Q: What chemical problem does the site on RPB9, a subunit of Saccharomyces cerevisiae RNA polymerase II, pose for a binder?

A: Its strands, loops and helices mix greasy side chains with charges and exposed backbone. A binder has to cover the nonpolar patches without stranding polar groups away from water.

Q: The target sequence is: MTTFRFCRDCNNMLYPREDKENNRLLFECRTCSYVEEAGSPLVYRHELITNIGETAGVVQDIGSDPTLPRSDRECPKCHSRENVFFQSQQRRKDTSMVLFFVCLSCSHIFTSDQKNKRTQFS

The starting minibinder, 75 residues long, is: SYEEAEFVYYFLLEYGISEEYAYWVAYNIERFEETSSKRVKRRALANLLEFVENVDKPFIAQWILEIIQELEKNQ

A model of the two together, with the target as the first chain:
Amino acid sequence: MTTFRFCRDCNNMLYPREDKENNRLLFECRTCSYVEEAGSPLVYRHELITNIGETAGVVQDIGSDPTLPRSDRECPKCHSRENVFFQSQQRRKDTSMVLFFVCLSCSHIFTSDQKNKRTQFS
Amino acid sequence: SYEEAEFVYYFLLEYGISEEYAYWVAYNIERFEETSSKRVKRRALANLLEFVENVDKPFIAQWILEIIQELEKNQ
Repeated sequence: MTTFRFCRDCNNMLYPREDKENNRLLFECRTCSYVEEAGSPLVYRHELITNIGETAGVVQDIGSDPTLPRSDRECPKCHSRENVFFQSQQRRKDTSMVLFFVCLSCSHIFTSDQKNKRTQFS
Repeated sequence: SYEEAEFVYYFLLEYGISEEYAYWVAYNIERFEETSSKRVKRRALANLLEFVENVDKPFIAQWILEIIQELEKNQ
């Protein structure tokens, strides 16, 4: 079971590539000249969003949600590196790329914004 | 698979997606593939769709949407 695409001529892996001219996704072989188009229209995107979003629910109990990854960021309150993080669920006029972190030790919530200086080892 | 999620992670980094967001996407792809729970699978797909709704690069959104379609087909 794989999400990768493979070249029909040489069976090497295809790589995603931006087609700036036509504003679309292509898949190309690095070994030969084979290229194929991605086929998914934006209309299908809207149907997926509606269907899956309505049934997924809202994260209520963050510590028990198995779909939330961990990070090694340091909690600014208790200095623990045990946390989970997730994407903001508010949809604004433009896209929001802010991540929310919840410390598993003290329950403090912090963000990927300016408040948390992400200095790796110092 | 782990290898597929790892490929997605590094490709997103190459196109300027933050390390943590790239990990968020890769993590949810792996979670979908690892679990036998239908509820967890649906939640992982919803998480991936939220990324698609928020990313401002259309070809990345389209690519992740294709991954979602492939995962949904194999549920």

How does it dock?

A: It has no reliably predicted binding mode. All structures and outcomes here are computational estimates, not measurements.

Q: How do glutamate 20 to isoleucine and glutamate 50 to glutamine affect the binder's affinity?

A: No discernible effect is predicted. Removing these charges from helices 2 and 3 leaves the docking unresolved, and the start remains the best design so far.

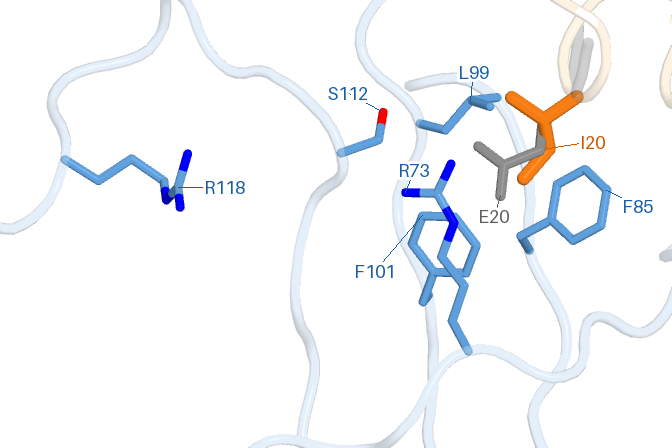
Glutamate 20 to isoleucine, with the old side chain gray, the new one orange, and target residues including Arg73, Phe85 and Phe101 blue. Only one of the repeated predictions is pictured each time, with dashes for its possible hydrogen bonds; a bond that most other predictions lack is treated as absent in the text.

Q: What's the verdict on tyrosine 21 to glutamine, tyrosine 27 to histidine and valine 52 to alanine?

A: Neutral, with predicted binding unchanged. Binder Gln21 and His27 hydrogen-bond to the target backbone at Met97 and Pro66 respectively, and Ala52 grazes target Arg45. The start offers no dependable contacts for comparison, and these substitutions are dropped.

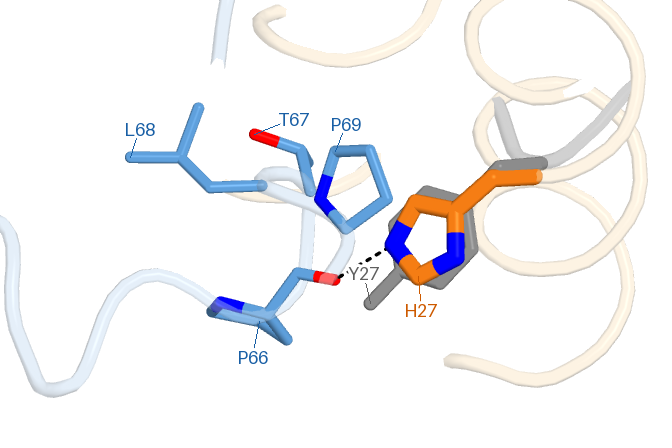
Tyrosine 27 to histidine beside target Pro66, Thr67, Leu68 and Pro69.

Q: Is binding enhanced by tryptophan 24 to phenylalanine, glutamate 50 to asparagine and glutamine 69 to glutamate?

A: Yes, the predicted gain is large. On helix 2, Phe24 nestles among target Pro69, Phe85, Phe86 and Gln87. On helix 3, Asn50 touches target Gln87 and hydrogen-bonds to the Ser88 backbone, while Glu69 on helix 4 meets target Tyr44. The smaller ring may fit its largely nonpolar patch better, but no substitution earns the credit alone. All three carry forward.

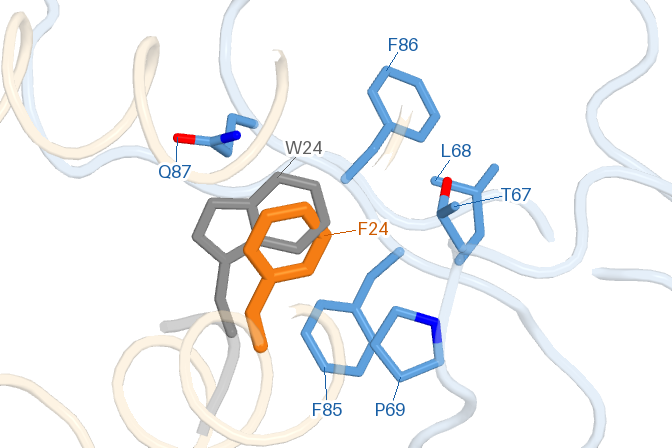
Tryptophan 24 to phenylalanine among target Pro69, Phe85, Phe86 and Gln87.

Q: What's the binding verdict on arginine 39 to leucine with aspartate 56 to glutamine?

A: Indifferent: no real change is predicted. Position 39 on helix 3 makes no lasting target contact with either side chain. In a binder loop, Gln56 gains a hydrogen bond to the backbone of target Lys93, with no evident benefit. Neither is kept.

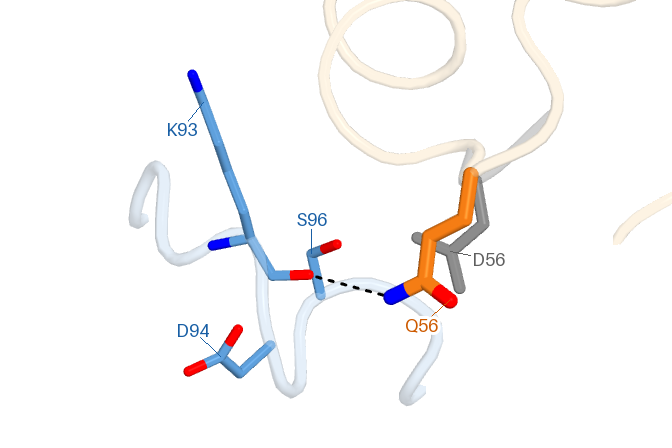
Aspartate 56 to glutamine near target Lys93, Asp94 and Ser96.

Q: Do phenylalanine 7 to tyrosine and phenylalanine 24 to tyrosine make the binder stick better?

A: No, modelled binding stays roughly where it was. Binder Tyr24 keeps the ring's contacts and adds a hydrogen bond to target Gln87, while Tyr7 on helix 1 loses target Met13. The hydroxyls seem tolerated, but both phenylalanines stay.

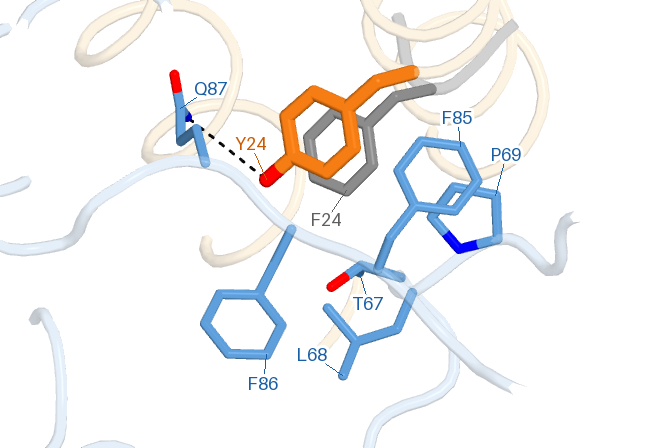
Phenylalanine 24 to tyrosine beside target Pro69, Phe85, Phe86 and Gln87.

Q: How does a mutant with tyrosine 21 to glutamate, asparagine 54 to aspartate and glutamate 69 to leucine compare with the best design so far?

A: It is predicted to underperform. Binder Glu21 keeps the hydrogen bond to target Gln87 but loses Leu99. Asp54 on helix 3 gains a salt bridge with target Arg91, and position 69 trades target Tyr44 for Leu48. Placing a charge against greasy target Met97 may cost more than the bridge returns, though the effects cannot be separated. The mutant is dropped.

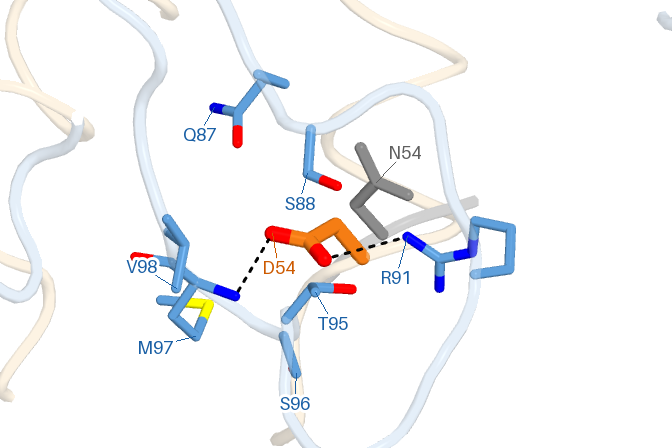
Asparagine 54 to aspartate near target Arg91, Ser96 and Met97.

Q: What effect do glutamine 62 to asparagine, tryptophan 63 to tyrosine and leucine 65 to lysine have on affinity?

A: The predictions show no discernible effect. All lie on helix 4. Asn62 adds target Leu42, Tyr63 holds target Pro16 and Phe27 but loses Leu25, and position 65 shifts from target Arg45 to Pro41 and Tyr44. These exchanges may balance out, and none carries forward.

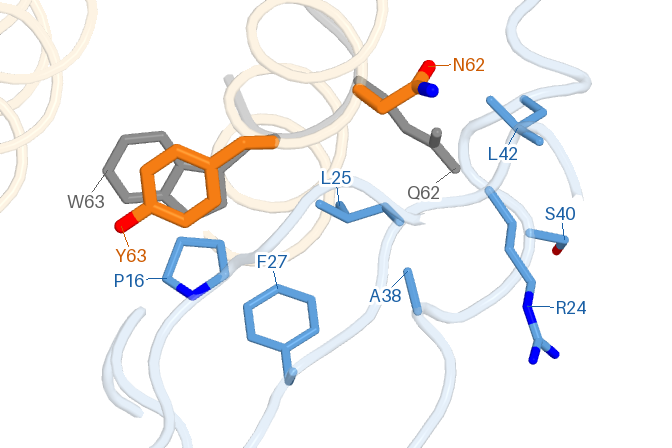
Glutamine 62 to asparagine and tryptophan 63 to tyrosine with target Pro16, Leu25, Phe27 and Leu42.

Q: What's the verdict on glutamate 20 to phenylalanine, arginine 43 to lysine and alanine 44 to histidine?

A: Neutral, with computed binding unchanged. Binder Phe20 still lies against target Arg73, Phe85 and Phe101 but forfeits the Arg73 salt bridge. On helix 3, Lys43 preserves the bridge to target Asp65, and His44 meets target Thr67 more fully than alanine does. Added packing may offset the lost charge pair. None is kept.

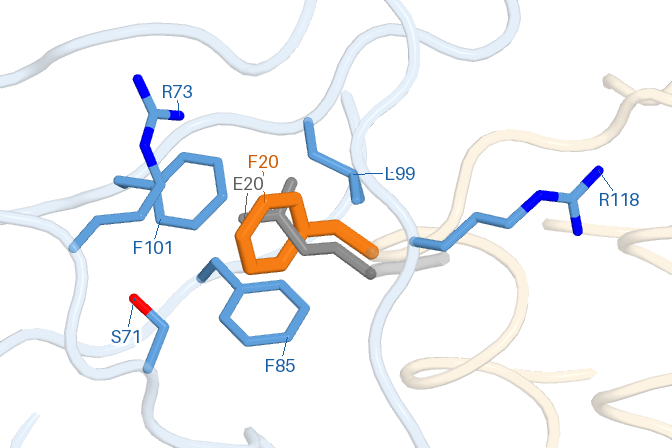
Glutamate 20 to phenylalanine beside target Arg73, Phe85 and Phe101.

Q: Is binding enhanced by leucine 49 to tyrosine, asparagine 54 to isoleucine and glutamate 66 to histidine?

A: No, it is predicted to be essentially unaltered. Binder Tyr49 keeps target Ile52 and exchanges Ile49 for Leu48. Binder Ile54 loses a backbone hydrogen bond to target Ser96 and only skims that loop. On helix 4, His66 gives up a salt bridge with target Arg5 and hydrogen-bonds to the Ala38 backbone instead. The best design so far stands.

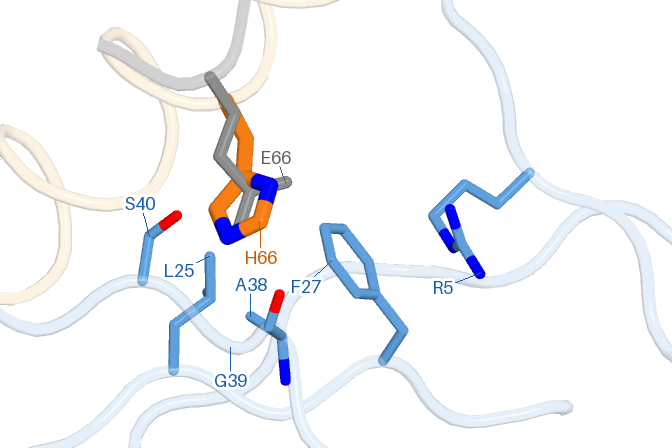
Glutamate 66 to histidine near target Arg5, Phe27, Ala38 and Gly39.

Q: What's the binding verdict on asparagine 54 to lysine with glutamate 66 to leucine?

A: Favorable: stronger binding is predicted. Binder Lys54 leaves target Ser96 and hydrogen-bonds to the backbone of Ser88 and Gln90. Binder Leu66 loses the bridge to target Arg5 but stays against Phe27. Lysine's reach may suit those loop carbonyls, and leucine may be a better neighbor for an aromatic ring, but neither is tested alone. Both carry forward.

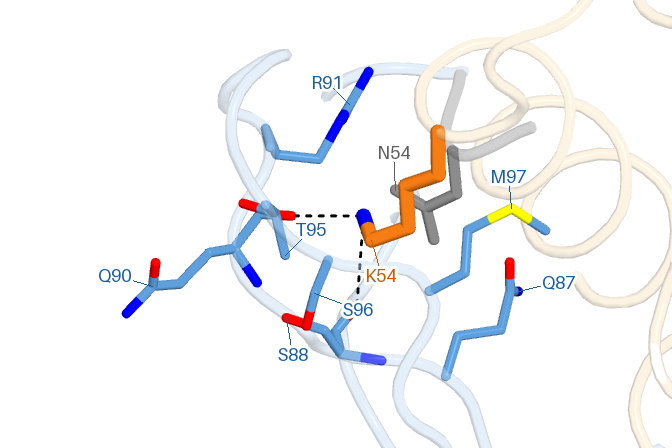
Asparagine 54 to lysine near target Ser88, Gln90 and Ser96.

Q: Do tyrosine 21 to methionine, tyrosine 27 to histidine and tryptophan 63 to phenylalanine make the binder stick better?

A: No, expected binding stays about level. Binder Met21 loses the hydrogen bond to target Gln87 but still covers Met97 and Leu99, suggesting that nonpolar coverage matters more there. Binder His27 retains the bond to the backbone of target Pro66, and binder Phe63 keeps all of tryptophan's partners. This mutant is set aside.

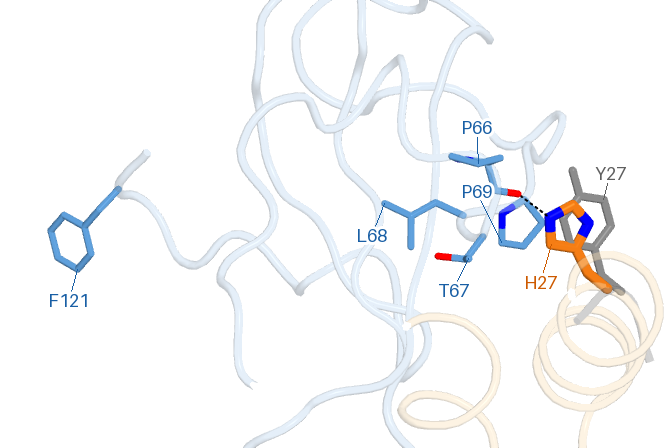
Tyrosine 27 to histidine with target Pro66, Thr67, Leu68, Pro69 and Phe121.

Q: How does glutamate 19 to histidine with valine 40 to methionine compare with the best design so far?

A: It probably underperforms, going by the predictions. His19 on helix 2 touches target Thr119 more fully, and Met40 on helix 3 rests on target Pro66 as valine does. Elsewhere, binder Tyr21 loses its hydrogen bond to target Gln87, but the contacts do not clearly explain the decline. Both substitutions are dropped.

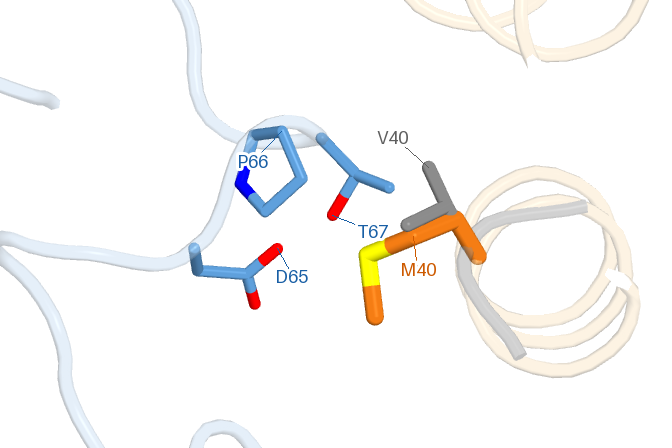
Valine 40 to methionine beside target Asp65, Pro66 and Thr67.

Q: How do phenylalanine 11 to aspartate, tyrosine 27 to methionine and arginine 31 to valine affect affinity?

A: Predicted affinity decreases. Asp11 on helix 1 puts a charge where a ring covers target Pro16. On helix 2, Tyr27 and Arg31 both hydrogen-bond to the backbone of target Pro66, and their replacements lose those bonds. Either the misplaced charge or the lost bonds could be responsible. None is kept.

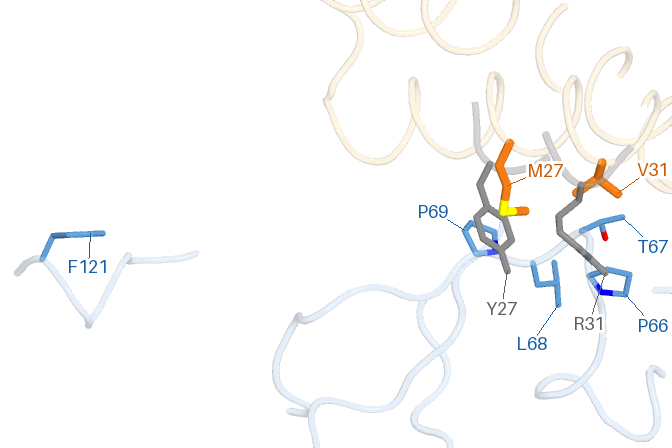
Tyrosine 27 to methionine and arginine 31 to valine beside target Pro66, Thr67, Leu68 and Pro69.

Q: What's the verdict on phenylalanine 7 to methionine, arginine 42 to lysine and tryptophan 63 to phenylalanine?

A: Favorable: modelled binding improves. Binder Met7 keeps target Phe4, Tyr15 and Pro16 and adds Met13, perhaps because a flexible chain follows that surface better. Position 42 on helix 3 goes from glancing contact to none that lasts, and binder Phe63 still covers target Pro16, Leu25 and Phe27. Binder Tyr15 also gains a hydrogen bond to the backbone of target Glu18. No single cause is isolated, and all three are kept.

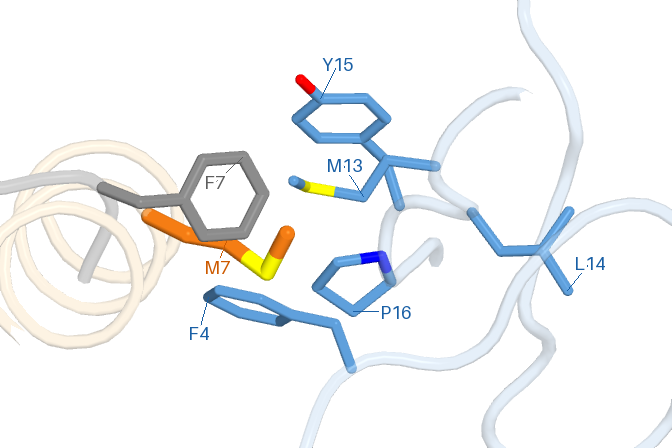
Phenylalanine 7 to methionine among target Phe4, Met13, Tyr15 and Pro16.

Q: Which design is best overall?

A: That last mutant, which carries Met7, Phe24, Lys42, Asn50, Lys54, Phe63, Leu66 and Glu69. It is predicted to bind far better than the start, with moderate confidence in its interface.

Its sequence is: SYEEAEMVYYFLLEYGISEEYAYFVAYNIERFEETSSKRVKKRALANLLNFVEKVDKPFIAQFILLIIEELEKNQ

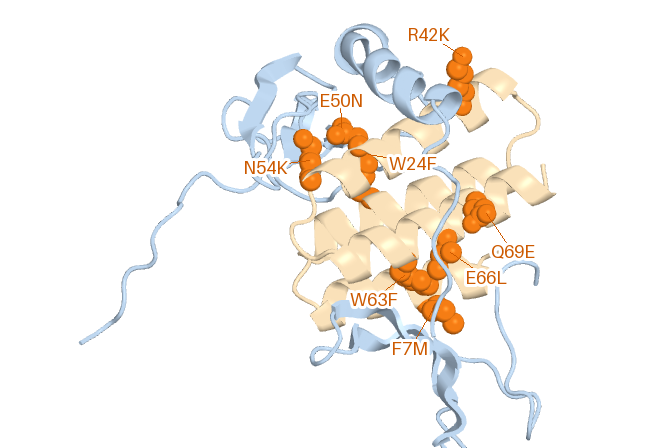
The final complex, with the target pale blue, the binder pale orange and side chains that differ from the start as orange spheres.

Q: What does this target want from a binder?

A: The predictions favor nonpolar cover on two patches. One takes a single aromatic ring at binder position 24, against target Pro69, Phe85 and Phe86, with tyrosine or methionine at 21 over target Met97 and Leu99. The other, around target Phe4, Pro16, Leu25 and Phe27, takes binder Met7, Phe11, Phe63 and Leu66.

They also favor hydrogen-bond donors facing the target's loop backbone: tyrosine or histidine at 27, asparagine at 50 and lysine at 54. A positive charge at 43 pairs with target Asp65. They lean against acidic residues at 11 or 21, removing the donors at both 27 and 31, and pairing His19 with Met40, though each warning comes from a mutant with combined substitutions.